Designing a minibinder against a rhodanese domain

The target is the rhodanese domain of thiosulfate sulfurtransferase from Azotobacter vinelandii.

Target sequence: SAPELILVDLTSAARYAEGHIPGARFVDPKRTQLGQPPAPGLQPPREQLESLFGELGHRPEAVYVVYDDEGGGWAGRFIWLLDVIGQQRYHYLNGGLTAWLAEDRPLSR

Starting binder sequence: GAFFFPGGLRFLRGLPPDVRIEMYKFQARNVEGDVEVALELLEVYEANARELLKDPDLSPELRADLEEAIEMLREKREETERRRQ

This is the structural model for those sequences.
């Protein structure tokens, strides 16, 4: 049977609405961090992670493919969270949305 | 309106062949929306998939899987063409 591919868009709500890879699920990059003073960049608490991955339909056999539009920073952070939860099947789309767009043909909205 | 581009062959080169093939199948299942845009996207994915067929290092199992993905893309394109009214 087909593996459970989860395609993750870590750009922005505005960018995602302008266009994304078909089937991509938007994850607000802020959900990859605690977001609370004094250390907003810390790892999110367990409950936040469980909500995020539950929304994505996470399963152990899933394969994650992730991209951003910031040169890999947000995608890299999401991948780190995948490591935290024990997921080892993931890939970054090299060059992100920018590389995707540079080879452009118009796509669905 | 929003534009969403498939990217060229370059961004898929970083994926292992089995994941790349699953991306083609995934796109065949998920491409929707405007008929003309969908048709162009499906053509790009099919061409990209056929370029992978030229890889002499594909195992017979992956080659068969890739041929299935190409068929799915072709079937989706034909389905999309039938929606043109």
């Amino acid at each position: 049977s087909a593996p459970e591919l989860i395609l993750v868009d870590l750009t922005s709500a505005a960018r995602y609405a302008e266009g994304h890879i078909p089937g991509a699920r938007f994850v607000d990059p802020k959900r990859t961090q605690l977001g609370q003073p004094p250390a907003p960049g810390l790892q999110p608490p367990r409950e936040q992670l469980e909500s995020l991955f539950g929304e994505l339909g996470h399963r152990p056999e899933a394969v994650y493919v992730v991209y951003d539009d910031e040169g890999g920073g947000w995608a890299g952070r999401f991948i780190w969270l995948l490591d935290v939860i024990g997921q080892q099947r993931y890939h970054y789309l090299n060059g992100g949305l920018t590389a995707w767009l540079a080879e452009d043909r118009p796509l669905s909205r | 309106g929003a534009f969403f581009f498939p990217g060229g062959l370059r961004f898929l080169r970083g994926l292992p062949p089995d994941v790349r093939i699953e991306m083609y199948k995934f796109q065949a299942r998920n491409v929707e929306g405007d008929v003309e845009v969908a048709l162009e996207l499906l053509e790009v994915y099919e061409a990209n998939a056929r370029e992978l067929l030229k890889d002499p290092d594909l195992s017979p199992e992956l080659r068969a899987d890739l041929e299935e993905a190409i068929e799915m893309l072709r079937e989706k394109r034909e389905e999309t063409e039938r929606r043109r009214q």

All structures and binding effects here come from computation rather than measurement.

What follows for binding when the binder carries glycine in place of Phe3, alanine in place of Pro6 and leucine in place of Phe11? Predicted binding is reduced, so the starting design remains the reference. Pro6 and Phe11 originally rest against the target's Trp100, with Phe11 also meeting its Leu93. The candidate cannot be placed reliably, and no single mutation can be blamed.

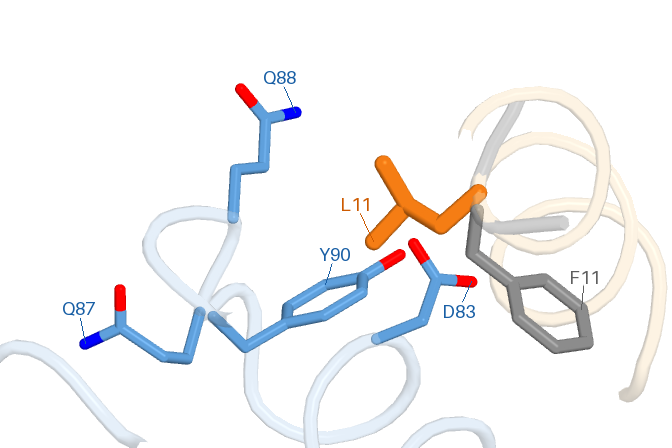
Leucine in place of Phe11 near target Asp83, Gln87, Gln88 and Tyr90, with the old binder overlaid on the new pose, the old side chain gray, the new orange and target residues blue. Only one of the repeated predictions is pictured each time, with dashes for its possible hydrogen bonds; the text follows the consensus of the predictions, so the two can differ.

What does methionine in place of Glu22 do for target engagement? Engagement is predicted to strengthen, and this candidate becomes the reference. From the binder's second helix, glutamate meets only the target's Pro3, whereas methionine also reaches its Glu4, Leu5 and Val63. This largely nonpolar patch plausibly prefers an uncharged, hydrophobic partner.

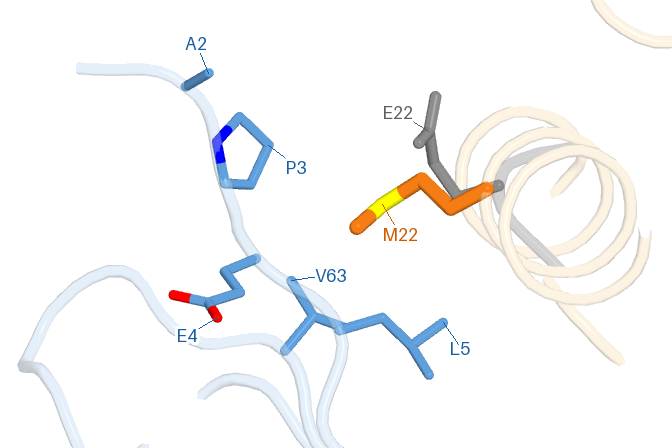
Methionine in place of Glu22, with target Pro3, Glu4, Leu5 and Val63.

Does the binder stick better with methionine in place of Gly8, tyrosine in place of Phe11 and threonine in place of Phe26? No, predicted binding stays roughly level, and the reference stands. In a shifted pose, Met8 reaches target Ile21, Leu93 and Trp100, and Tyr11 hydrogen bonds to target Glu103. The smaller Thr26 keeps target Leu5 but loses Leu7 and Gly23, so gains and losses may cancel.

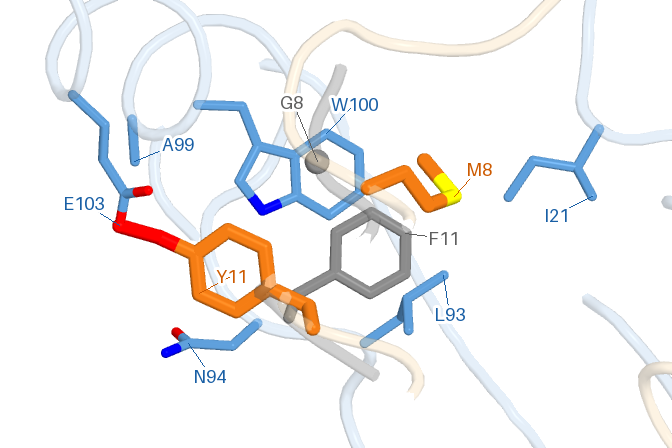
Tyrosine in place of Phe11 and methionine in place of Gly8, with target Ile21, Leu93, Trp100 and Glu103.

How does tryptophan in place of Pro6 alter recognition of the target? Modelled recognition is essentially unchanged, and the mutation is set aside. Proline lies against target Trp100, Arg105 and Pro106, while tryptophan finds no lasting partner. The pose shifts, and new backbone hydrogen bonds from the binder's Phe4 to target Glu103 and Arg105 may compensate.

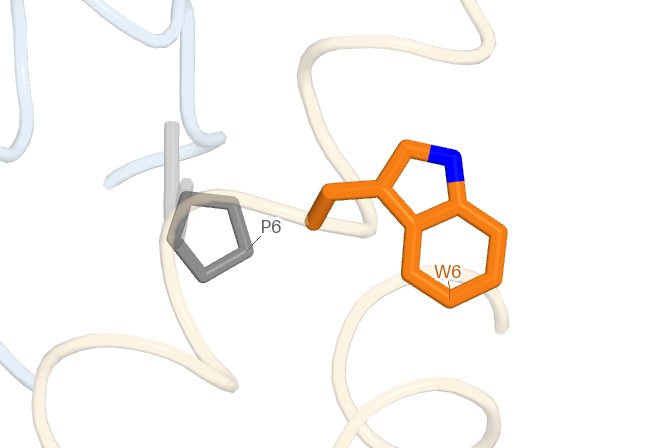
Tryptophan in place of Pro6, with the old binder overlaid and no target residue close enough to draw.

What is the binding consequence of asparagine in place of Phe3 and leucine in place of Pro6? Predicted binding is about the same, so neither is kept. Position 3 loses target Leu107, and position 6 retains only target Pro106. The binder's Phe4 and Phe5 find new partners as the pose moves, suggesting an adaptable loop.

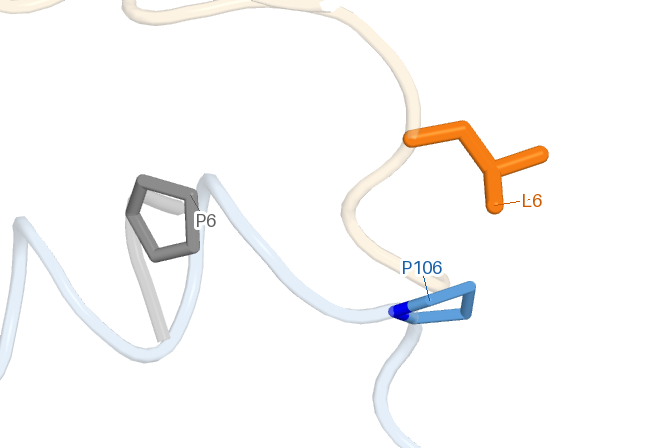
Leucine in place of Pro6 beside target Pro106, with the old binder overlaid.

How should engagement respond to methionine in place of Phe4? Little change is expected, and the reference holds. Methionine keeps target Trp100 and Leu107 but gives up His20, Ile21, Leu97 and a backbone hydrogen bond. The binder's Phe3 and Pro6 take over target Ile21, perhaps offsetting the loss.

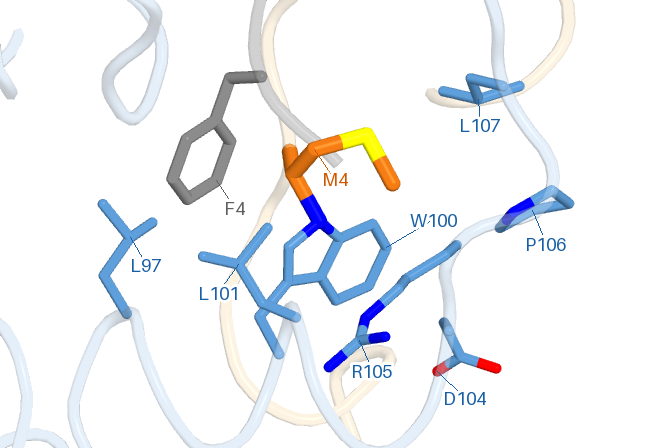
Methionine in place of Phe4, with target Trp100, Arg105 and Leu107.

Do arginine in place of Gly8 and tyrosine in place of Leu41 tighten the binder's hold? No, predicted binding is slightly worse, and both are dropped. Arg8 forms a salt bridge with target Glu103, which glycine only grazes, and Tyr41 adds target Trp100 to leucine's contact with Pro22. These apparent gains do not explain the decline.

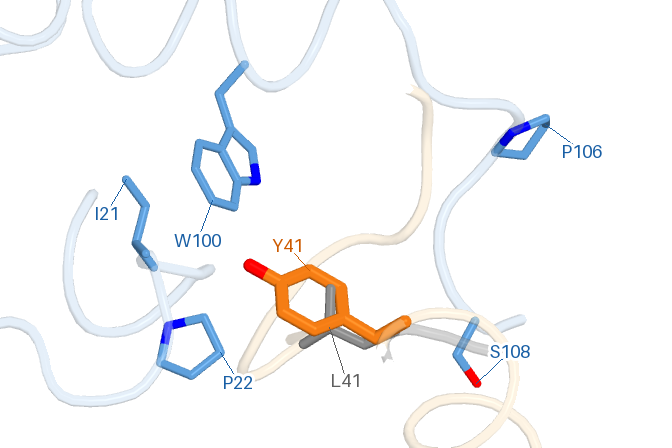
Tyrosine in place of Leu41, with target Pro22 and Trp100.

How does recognition change with asparagine in place of Leu15 and valine in place of Phe26? Modelled recognition worsens greatly, leaving the reference in place. Leu15 normally covers target His91 and Leu93, and Phe26 covers target Leu5, Leu7 and Gly23. The candidate has no dependable pose, possibly because it sheds hydrophobic surface at both sites at once.

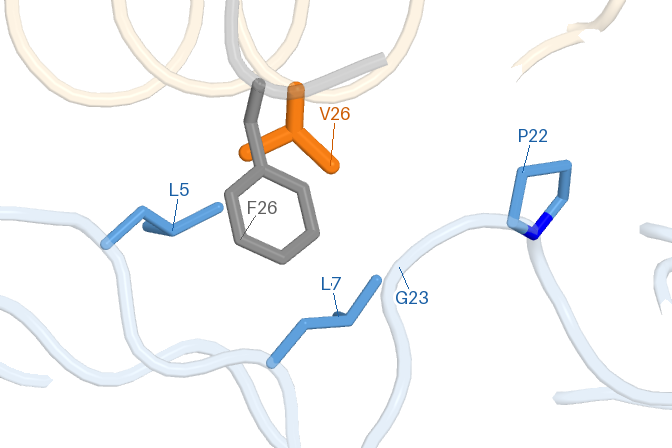
Valine in place of Phe26, with target Leu5, Leu7, Pro22 and Gly23.

What does leucine in place of Phe3 mean for binding? Computed binding is largely unaltered, so phenylalanine stays. As the pose shifts, position 3 trades target Leu107 for Arg15, Glu18 and Gly19. The loop again seems to have several comparable resting places.

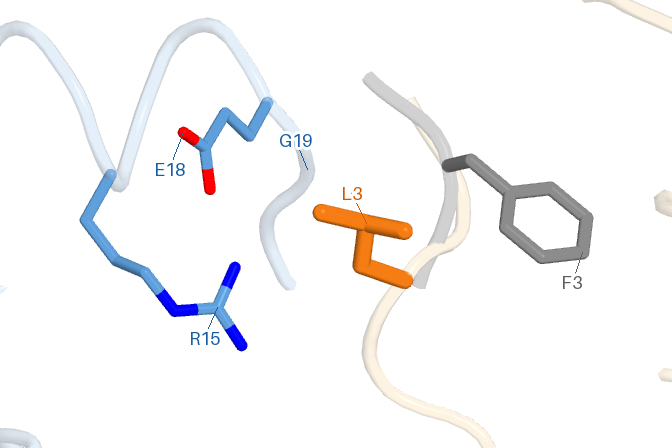
Leucine in place of Phe3 near target Arg15, Glu18 and Gly19, with the old binder overlaid.

What happens to engagement with serine in place of Phe3, aspartate in place of Asn30 and alanine in place of Leu41? Weaker engagement is predicted, and none is retained. In the reference, Phe3 meets target Leu107, Asn30 meets target Pro22 and Gly23, and Leu41 also meets that proline. Smaller side chains or the added charge may undermine this packing, but the new pose is too uncertain to tell.

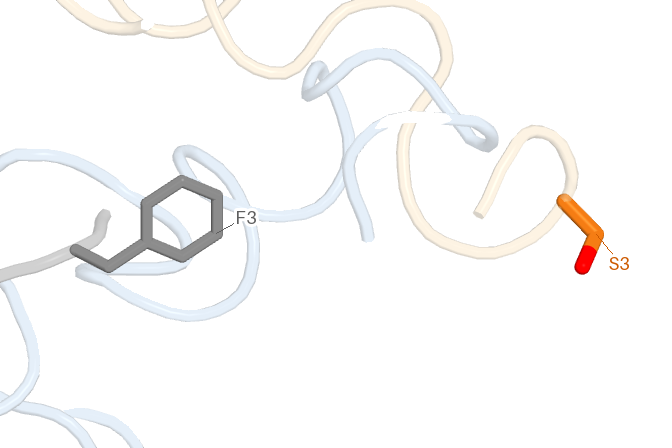
Serine in place of Phe3, with the old binder overlaid and no target residue near enough to show.

Does the binder stick better with alanine in place of Met22 and leucine in place of Phe26? Yes, predicted binding improves, making this the reference. Ala22 keeps only target Leu5 among methionine's partners, while Leu26 preserves the contacts with target Leu5, Leu7 and Gly23. The smaller nonpolar pair may let the helix settle differently: the pose shifts, and binder Asp18 and Asp65 reach target Pro3 and Ser1, respectively. Neither mutation can be credited alone.

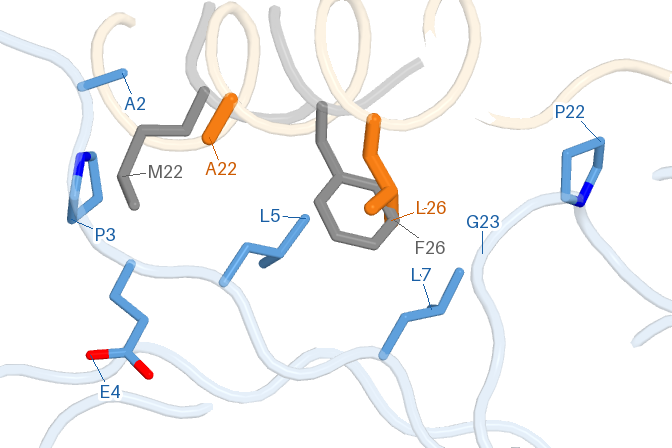
Leucine in place of Phe26 and alanine in place of Met22, with target Pro3, Leu5, Leu7 and Gly23.

How do phenylalanine in place of Leu9, leucine in place of Phe11 and alanine in place of Gln27 affect recognition? Modelled recognition improves, and all three enter the reference. Position 9 keeps its backbone hydrogen bond to target Glu103. Position 11 holds target Leu93, exchanges Val65 and Tyr92 for Ala99 and Trp100, and adds a backbone hydrogen bond to Glu103. Ala27 loses glutamine's hydrogen bond to target Pro22. A better fit around Leu11 may outweigh that loss, although the same leucine appears in the first, weaker-ranked candidate.

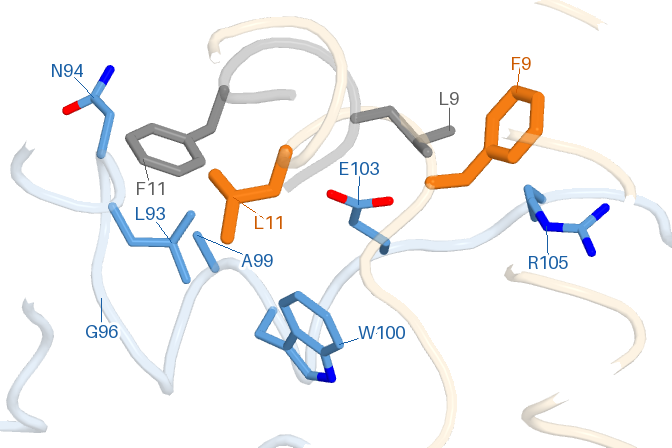
Leucine in place of Phe11 and phenylalanine in place of Leu9, with target Leu93, Ala99, Trp100 and Glu103.

What is the effect on binding of isoleucine in place of Val19? Predicted binding falls, so valine stays. Valine touches target Val63, and isoleucine adds Pro3 and His91. However, binder Leu26, Leu41 and Glu61 lose target Leu5, Pro22 and Ser1, respectively, suggesting that the extra bulk unsettles packing elsewhere.

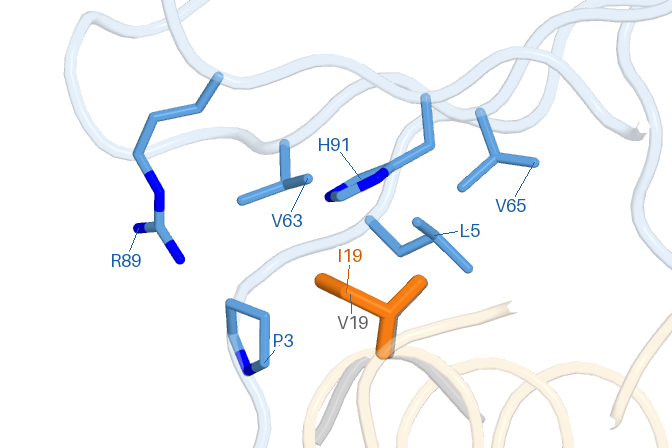
Isoleucine in place of Val19, with target Pro3, Val63 and His91.

What would you predict for engagement with phenylalanine in place of Pro6 and glutamine in place of Val44? Engagement is expected to stay similar, and the reference is kept. Where proline only brushes target Trp100, Phe6 makes a backbone hydrogen bond to it and meets target Asp104 and Ser108. Position 44 remains peripheral. Contacts lost by binder Leu11, Tyr45 and Glu61 may balance the gains.

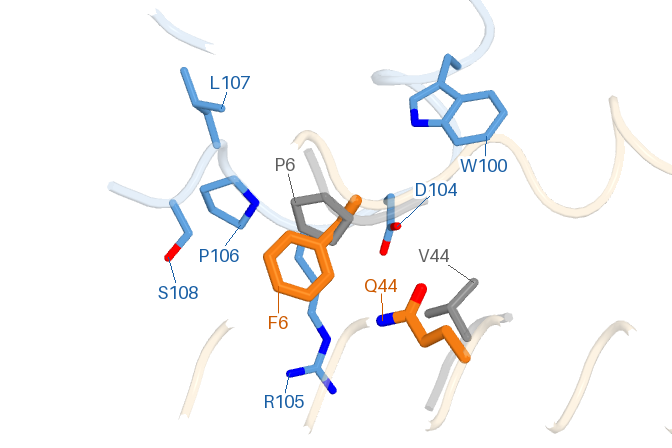
Phenylalanine in place of Pro6 and glutamine in place of Val44, with target Trp100, Asp104, Arg105 and Ser108.

Do threonine in place of Glu40 and isoleucine in place of Tyr45 help the binder stick? No, predicted binding is far worse, and both are discarded. Position 40 has no stable target contact before or after, but Tyr45 leans on target Trp100 and isoleucine does not. Lost aromatic packing is a plausible cause, though the mutations are not tested separately.

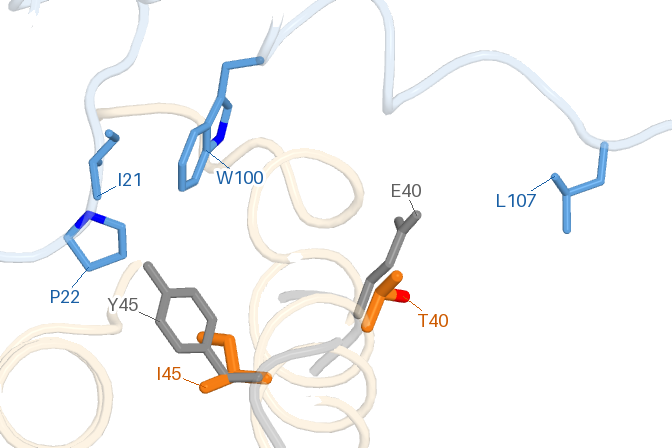
Isoleucine in place of Tyr45 and threonine in place of Glu40, with target Ile21, Pro22, Trp100 and Leu107.

How is recognition altered by asparagine in place of Phe3, asparagine in place of Leu26 and aspartate in place of Glu61? Computed recognition worsens, so the reference stands. Position 3 keeps its backbone hydrogen bond to target His20. Asn26 gains a hydrogen bond to target Pro22 but loses Leu7 and Gly23, and the shorter Asp61 lets go of target Ser1. Either loss could contribute.

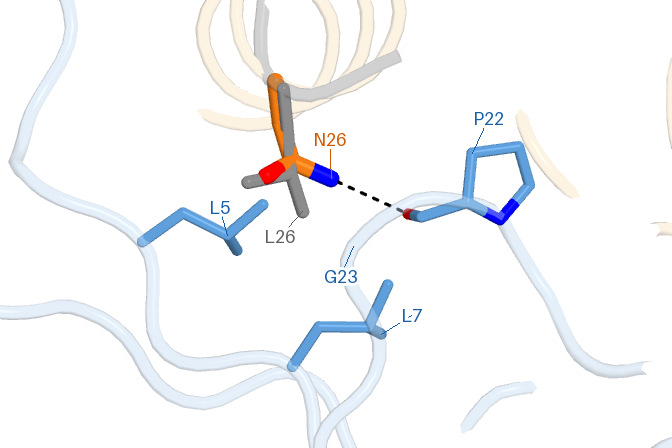
Asparagine in place of Leu26, with target Leu5, Leu7, Pro22 and Gly23.

What follows for binding from tryptophan in place of Phe5? Predicted binding is reduced, and the mutation is dropped. Phenylalanine nestles against target Gly19, Leu97 and Leu101, with a backbone hydrogen bond to Trp100. Tryptophan merely rests on target Trp100, and binder Leu11, Leu41 and Tyr45 lose contacts too. The larger ring may not fit the same space.

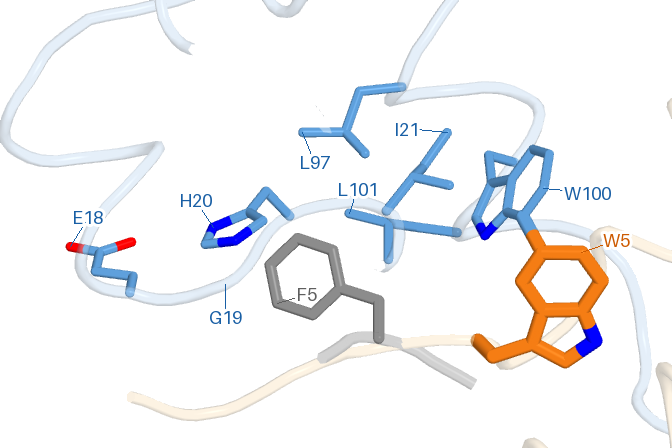
Tryptophan in place of Phe5, with target Gly19, Leu97, Trp100 and Leu101.

The best design overall carries Phe9, Leu11, Ala22, Leu26 and Ala27. It is predicted to bind far better than the start, with moderate confidence in its modelled interface.

Final binder sequence: GAFFFPGGFRLLRGLPPDVRIAMYKLAARNVEGDVEVALELLEVYEANARELLKDPDLSPELRADLEEAIEMLREKREETERRRQ

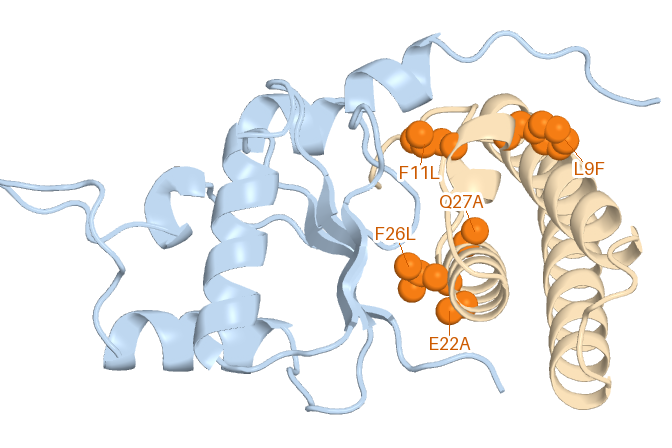
The whole final complex, with the target pale blue, the binder pale orange and side chains that differ from the start as orange spheres.

The predictions favor compact nonpolar side chains along the binder's second helix: Val19 against target Val63, and Ala22, Met23 and Leu26 over the patch around target Leu5 and Leu7. Around the target's Trp100, they favor binder Phe5, Leu11 and Tyr45, supported by backbone hydrogen bonds from binder positions 9 to 11 to target Glu103. They also favor keeping Leu15 on target His91, and Asn30 and Leu41 on target Pro22. Many of these preferences rest on combined mutations and remain tentative.

Binder positions 3, 4 and 6 tolerate the single substitutions tried, without predicted gain. The predictions argue against extra bulk at positions 5 and 19, glutamate at 22, and combinations that put asparagine at 15 or 26 or remove the aromatic ring at 45.